# Editing a nanobody against a DUF6291 protein

The target is a DUF6291 domain-containing protein from Bacteroidales, possibly represented here by a single domain.

Target sequence: MNGCPASTAVNSSGILSGRRPTMKRNSFIFYRSFRGAMEGLAPVDYRLFMDAVVMYGLDRIAPDLPPDLSRIFYDYCYPQLEADWVKWERKQARKGGTR

Starting nanobody, numbered sequentially along the chain: QVQLVESGGGLVQPGGSLRLSCAASGSISSNNSMGWYRQAPGKQRELVAHISSPGFTGYADSVKGRFTISRDNAKNTVYLQMNSLKPEDTAVYYCNERTVYPPDDPDYPPKLTDSWGQGTQVTVSS

This is the structural model for those sequences.
Amino acid sequence: MNGCPASTAVNSSGILSGRRPTMKRNSFIFYRSFRGAMEGLAPVDYRLFMDAVVMYGLDRIAPDLPPDLSRIFYDYCYPQLEADWVKWERKQARKGGTR
Amino acid sequence: QVQLVESGGGLVQPGGSLRLSCAASGSISSNNSMGWYRQAPGKQRELVAHISSPGFTGYADSVKGRFTISRDNAKNTVYLQMNSLKPEDTAVYYCNERTVYPPDDPDYPPKLTDSWGQGTQVTVSS
């Protein structure tokens, strides 16, 4: 994956080596299907899951979830979030003059 | 159309170890996830560990640090290494394979298909 996050989470801890910005987005799309995946969750689980979706959507940071929620995230949300990340990265590469 | 064959269960003393294996065959998608569930008598089945297609893992709190899930994609086999076993780990362990079909319209949830093994008994008793 071009533009993969550095081994250090720059947005979580500042600038990596001080040389390049962290790959992160200012926004992401939350699809209605993600809400469908959260149907029936207790309030605590709903909050944990929503935080995980936001964290992955904006920062591409793998969530720390209980196993049932982790599996739902990777089955329902991750494929689209990752596809959107890949599209966004390709767009950034073209803007930077990279082919 | 995925068939799952579990092995490695048995009787073990507290503190012992077992390694469960689950070999998948049939029409296996590269977009699958694998999981180990367990069910003790009188209790609900619970997810113990899962591993996604790209390799992300998750564990129940009761087994973290003691159990490790792994997979060999070339063999379509998932493993559960169970160390420091306790009597409360006694259960039937089931392997699950889940294929995820992304929708054409991302406003709709993906369709999931599950395949289950027959289960293997793990008994931890002195």
């Amino acid at each position: 994956m071009n533009g993969c996050p550095a081994s250090t989470a720059v947005n979580s801890s500042g600038i990596l080596s001080g040389r390049r910005p962290t790959m992160k987005r200012n926004s992401f799309i939350f699809y209605r299907s993600f809400r469908g995946a959260m149907e029936g969750l207790a309030p605590v689980d709903y909050r944990l899951f929503m935080d995980a979706v936001v964290m992955y959507g904006l920062d591409r940071i793998a969530p720390d979830l209980p196993p049932d929620l982790s599996r739902i995230f990777y089955d329902y949300c991750y494929p689209q979030l990752e596809a959107d990340w890949v599209k966004w990265e390709r767009k950034q590469a073209r803007k930077g003059g990279t082919r | 159309q995925v068939q799952l064959v579990e092995s490695g269960g048995g009787l073990v003393q507290p503190g012992g170890s077992l390694r469960l294996s689950c070999a998948a065959s049939g029409s296996i998608s590269s977009n699958n996830s694998m999981g180990w569930y367990r069910q003790a008598p009188g209790k609900q089945r619970e997810l113990v560990a899962h591993i996604s297609s790209p390799g992300f893992t998750g564990y129940a709190d009761s087994v973290k640090g003691r159990f490790t899930i792994s997979r060999d994609n070339a063999k379509n086999t998932v493993y559960l290494q169970m160390n420091s076993l306790k009597p409360e780990d006694t259960a039937v362990y089931y392997c699950n394979e889940r294929t995820v079909y992304p929708p054409d319209d991302p406003d709709y949830p993906p369709k999931l298909t599950d395949s289950w093994g027959q289960g293997t008994q793990v008994t931890v008793s002195s």

None of these binders has been made or tested, and every structure and binding effect is a prediction.

## Round 1: P110->V

P110->V leaves predicted affinity about the same, so the starting design remains the best design so far. The proline, in the binder's CDR3, packs against target Y76, whereas valine only grazes target S33, D75 and Y76. Binder H50 and S52 also lose their packing on target P67 and Y74, respectively, at no evident overall cost.

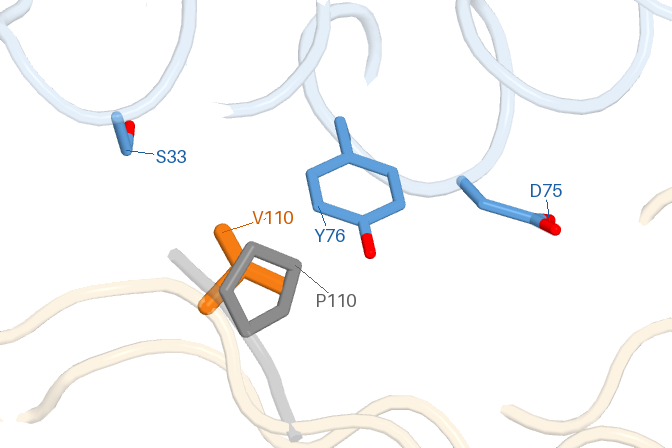
P110->V near target S33, D75 and Y76, with the old side chain gray, the new one orange and target residues blue. Dashes in these pictures mark polar contacts in a single prediction; the text counts only contacts that most of the models share.

## Round 2: Y108->F

Y108->F makes no real difference in the prediction and is not kept. Either ring at this CDR3 position only brushes target S33, so the tyrosine hydroxyl appears to contribute little. Binder H50 again slips off target P67.

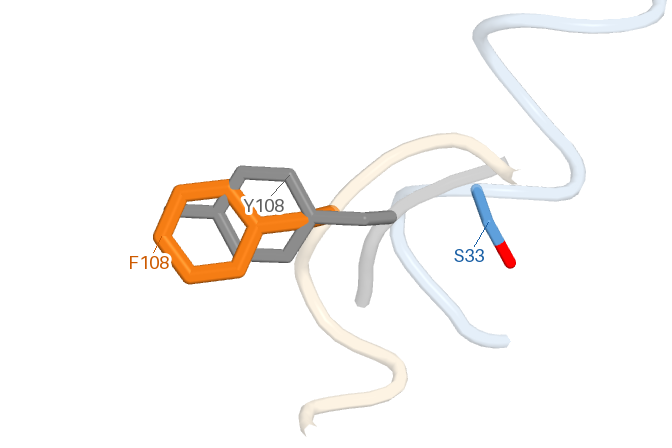
Y108->F beside target S33.

## Round 3: P54->S + G58->S + R98->L

P54->S + G58->S + R98->L comes out far behind in the prediction, with no reliable placement on the target. In the starting CDR2, P54 rests on target Y78 and G58 lies lightly against target P67. R98, in CDR3, forms a salt bridge with target D75 and packs against target R71 despite their shared positive charge. Leucine cannot make that bridge, a plausible cause of the loss, but the effects of these edits cannot be separated.

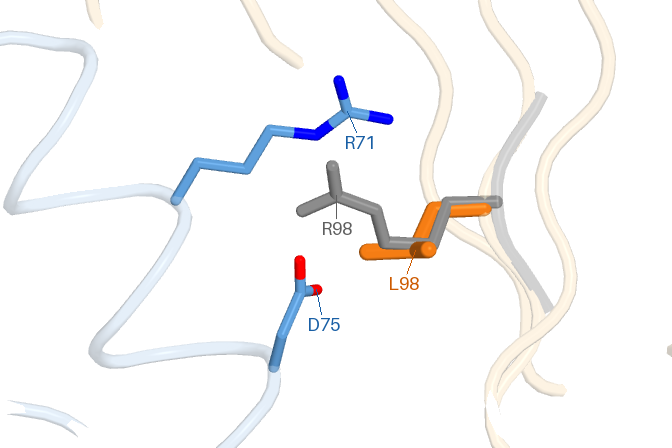
R98->L with target R71 and D75, the variant laid onto the earlier design's pose.

## Round 4: M34->Q + P106->V + P109->L

With M34->Q + P106->V + P109->L, the modelled interaction is essentially unchanged, and the edits are dropped. Binder position 34, in CDR1, stays in marginal contact with target R71. In CDR3, P106 packs on target Y31 and Q80, and a backbone hydrogen bond links it to target S33; valine holds no lasting contact. However, binder L109 now reaches target G36, and binder P110 settles against target S33. This new packing may offset what is lost.

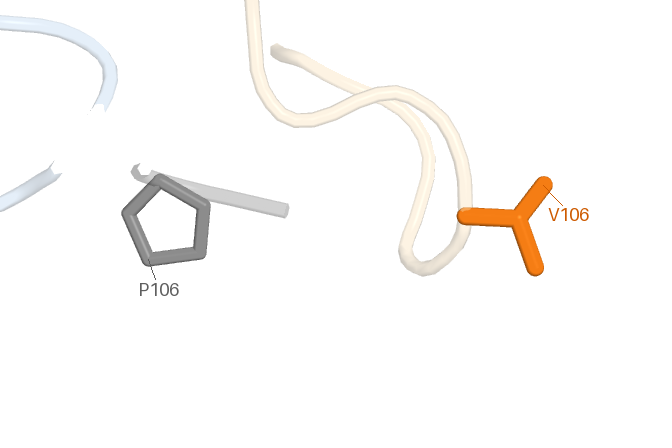
P106->V, with the old binder laid onto the new pose and no target residue close enough to draw.

## Round 5: G35->P + S52->I + Y108->L

G35->P + S52->I + Y108->L brings a large predicted loss, and no convincing complex emerges. Before the edits, binder G35 (CDR1) skims target R71, binder S52 (CDR2) packs on target Y74, and binder Y108 has little contact. Proline restricts the backbone and removes its amide hydrogen, while isoleucine adds branched bulk in place of a small serine. Either could disturb the binding face, though neither is tested alone.

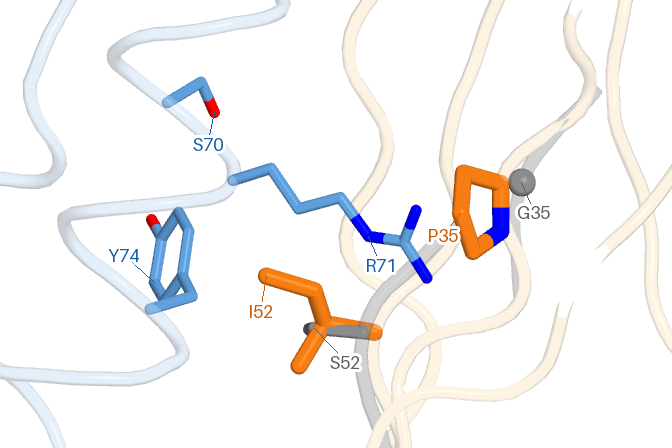
S52->I and G35->P with target S70, R71 and Y74, the variant laid onto the earlier design's pose.

## Round 6: Y59->L + N96->E + P106->S

Y59->L + N96->E + P106->S is predicted to bind more weakly. Binder position 59, in CDR2, remains at the fringe of target P67. In CDR3, glutamate turns the hydrogen bond from N96 to target R71 into a salt bridge, but serine gives up the contacts of P106, while binder P110 gains packing on target S33. The culprit is uncertain, but a new charge pair evidently does not guarantee a predicted gain.

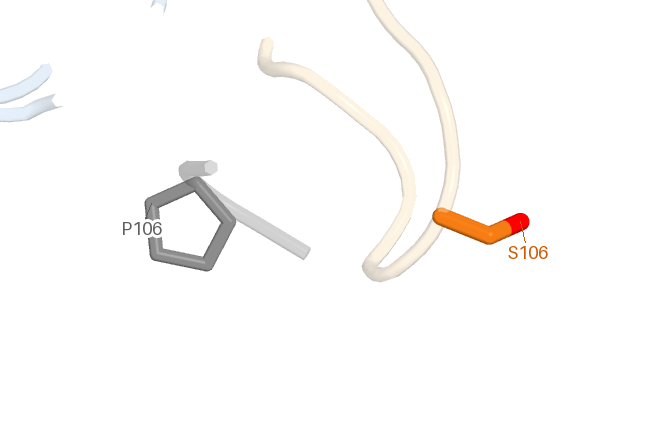
P106->S, with the old binder laid onto the new pose and no target residue within drawing range.

## Round 7: G58->S

G58->S comes out ahead in the prediction and becomes the best design so far. Glycine at this CDR2 position hardly meets target P67, whereas serine packs against it and hydrogen-bonds to the backbone of target L65. A small hydroxyl side chain seems well suited to the exposed backbone of this target loop.

Elsewhere, binder P54 gains packing on target Y74, and binder L112 on target D75. Binder H50 leaves target P67, and binder F56 leaves target Y78. The same serine was present in round 3, which points to P54->S, R98->L or both as the source of that loss.

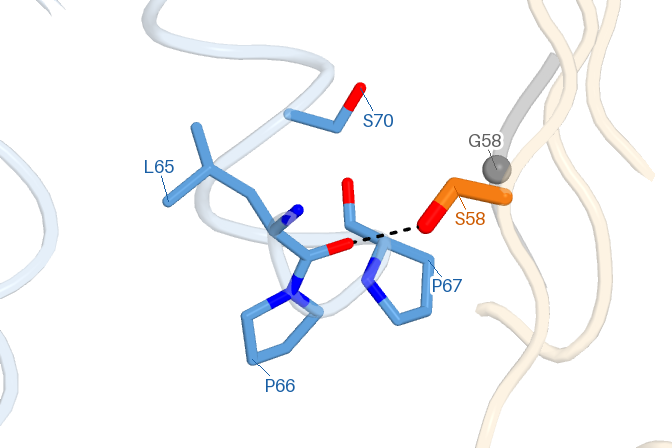
G58->S among target L65, P66, P67 and S70.

## Round 8: F56->W

F56->W comes out level with the best design so far in the prediction and is set aside. In CDR2, phenylalanine packs on target C4, P5, A62 and Y74, while the larger tryptophan retains A62 and Y74. Binder P106 loses its hydrogen bond to target S33, and binder P109 loses packing on target Y76. Either aromatic ring appears able to cover this patch.

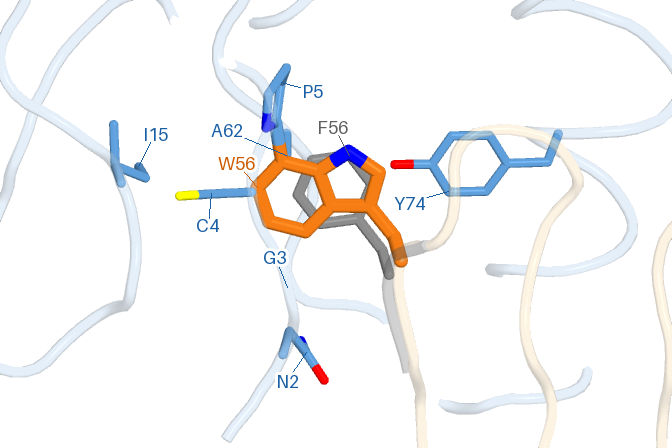
F56->W with target A62, Y74 and nearby residues, including C4 and P5.

## Round 9: H50->D + P106->V + L112->N

Predicted affinity is much lower with H50->D + P106->V + L112->N, and the binder finds no dependable pose. In the best design so far, H50 (CDR2) packs on target S70 and R71, L112 (CDR3) on target D75 and Y76, and P106 on target Y31 and Q80. Aspartate and asparagine are short and polar, poor substitutes for those packing surfaces. Since P106->V was tolerated in round 4, they are the likelier causes, although the accompanying edits differ.

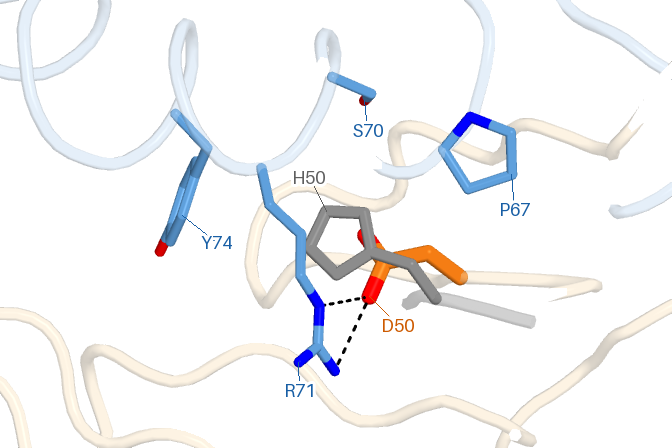
H50->D with target P67, S70, R71 and Y74.

## Round 10: G35->A

G35->A gives neither a predicted gain nor a loss, so glycine stays. Alanine, like glycine, makes only glancing contact with target R71, and binder H50 picks up packing on target Y74. There seems to be room for a methyl group, but little for it to do.

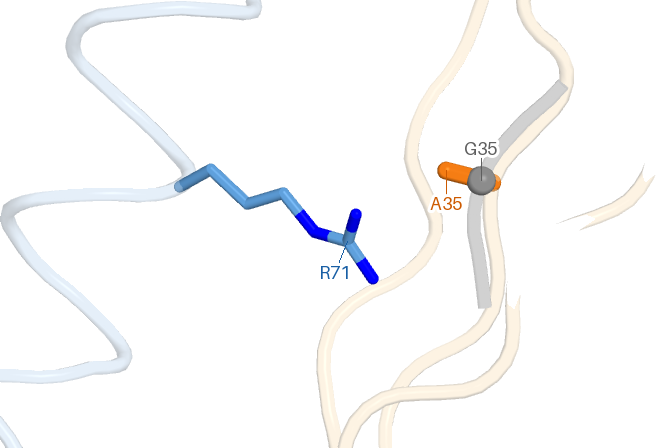
G35->A next to target R71.

## Round 11: H50->Y + S52->N + F56->G

The modelled interaction gets weaker with H50->Y + S52->N + F56->G, all in CDR2. Tyrosine keeps the histidine's packing and adds hydrogen bonds to target S70 and to the backbone of target S70 and R71. Asparagine, like serine, packs on target Y74. Glycine, however, abandons the whole patch that binder F56 covered, and binder P106 loses its hydrogen bond to target S33. The missing ring probably outweighs the new bonds, but no variant isolates it.

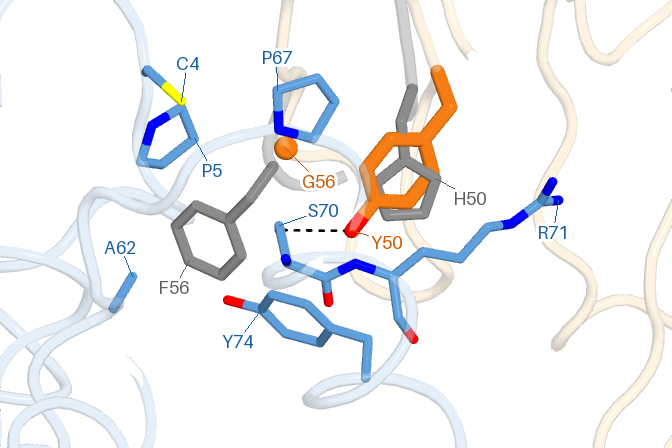
H50->Y and F56->G with target residues including A62, S70, R71 and Y74.

## Round 12: P106->G

P106->G produces a predicted loss. Glycine preserves the backbone hydrogen bond to target S33 but no longer packs on target Y31 and Q80, and it probably loosens CDR3. The proline ring therefore seems useful, although round 4 suggests that contacts elsewhere can compensate for it.

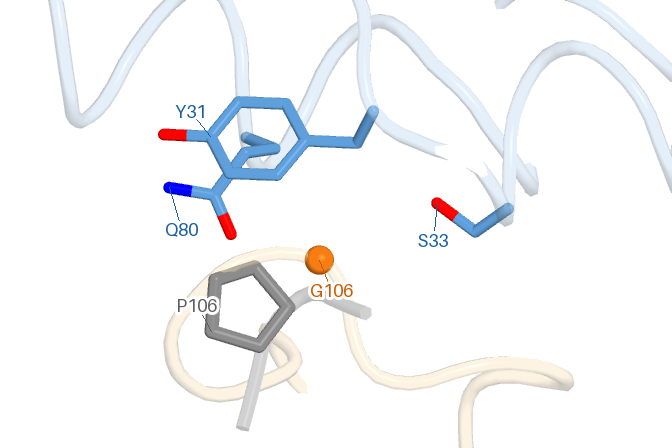
P106->G with target Y31, S33 and Q80.

## Round 13: G35->S

G35->S falls behind in the prediction. Serine hydrogen-bonds to target R71, which glycine scarcely reaches. That arginine also gains packing from binder Y37 and a salt bridge with binder D114, but loses its hydrogen bond to binder S33. Since alanine was tolerated, the hydroxyl may be rearranging an already satisfied polar network, though the contacts alone do not explain the loss.

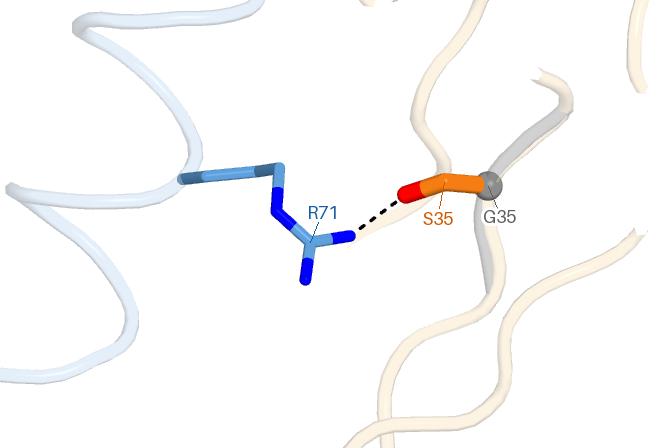
G35->S beside target R71.

## Round 14: F56->W + Y59->H + D107->G

F56->W + Y59->H + D107->G is predicted to bind more tightly and becomes the best design so far, retaining S58. Tryptophan packs as in round 8, and histidine, like the tyrosine before it, is peripheral to target P67. In CDR3, D107 only skirts target Y31 and S33, whereas glycine hydrogen-bonds to target S33, including backbone to backbone. Binder H50 gains packing on target Y74, while binder P106 loses its bond to target S33 and binder P109 leaves target Y76.

Tryptophan alone made no predicted difference, so a plausible explanation is that glycine lets the CDR3 backbone approach more closely. The gain can only be assigned to the combination.

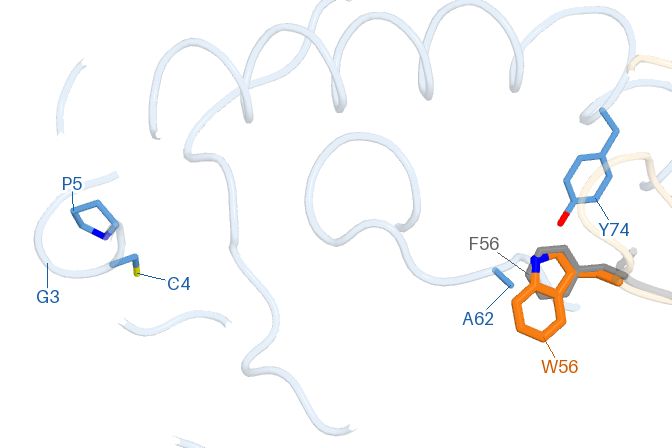
F56->W with target G3, C4, P5, A62 and Y74.

## Round 15: V100->G

V100->G is predicted to bind far more weakly, leaving no trustworthy pose. The valine, in CDR3, packs against target D75, the salt-bridge partner of binder R98. Glycine removes that surface and frees the backbone. A loss this large suggests that valine may also help hold the loop in shape.

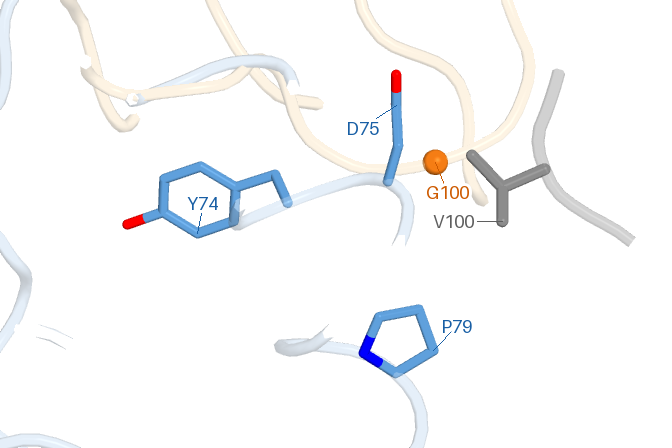
V100->G with target Y74, D75 and P79, the variant laid onto the earlier design's pose.

## Round 16: P110->R

With P110->R, predicted affinity is lower. Proline packs on target Y76, while arginine lies against target P79 instead. Valine also gave up close packing on Y76 in round 1 without a predicted cost, so the trouble may be arginine's length or charge.

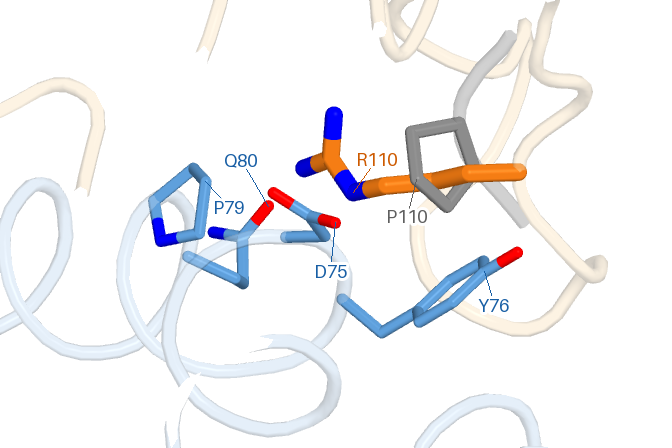
P110->R with target D75, Y76, P79 and Q80.

## The resulting design

The best design overall comes from round 14 and carries F56->W + G58->S + Y59->H + D107->G. It comes out far ahead of the start in the prediction, with moderate confidence in the modelled interface.

Final sequence: QVQLVESGGGLVQPGGSLRLSCAASGSISSNNSMGWYRQAPGKQRELVAHISSPGWTSHADSVKGRFTISRDNAKNTVYLQMNSLKPEDTAVYYCNERTVYPPDDPGYPPKLTDSWGQGTQVTVSS

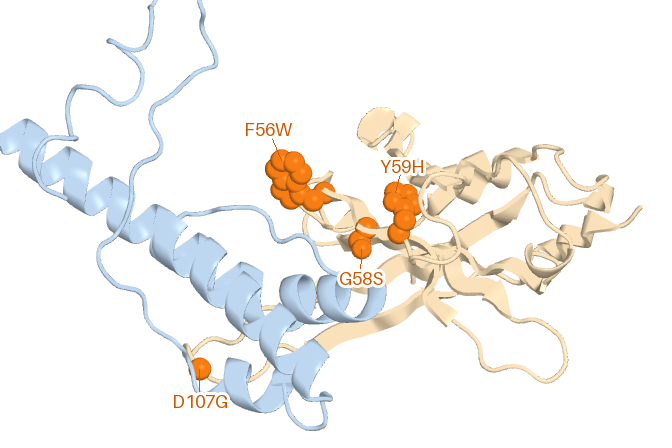
The final complex, with the target pale blue, the binder pale orange and the side chains that differ from the start as orange spheres.

## What this target wants from a binder

The predictions favor a binder that covers the target's helical surface from P67 to Q80. Target R71 takes hydrogen bonds from binder S33, Y37 and N96, with packing from binder L47 and H50. Target D75 pairs with the positive charge of binder R98 and packs against nonpolar binder V100 and L112.

In CDR2, the predictions favor an aromatic ring at 56 against target A62 and Y74, compact S52 and P54 beside target Y74, and serine at 58 to reach the backbone of target L65. In CDR3, they favor proline at 106 against target Y31 and Q80, and a compact nonpolar residue at 110 near target Y76. Glycine at 107, bonding to target S33, is supported only as part of a combination.

They argue against glycine at binder 100 or 106, arginine at 110, and serine at 35, where glycine or alanine suffices. Stripping the ring from 56, the charge from 98 or the packing from 50 and 112 also looks risky, though that evidence comes from grouped edits.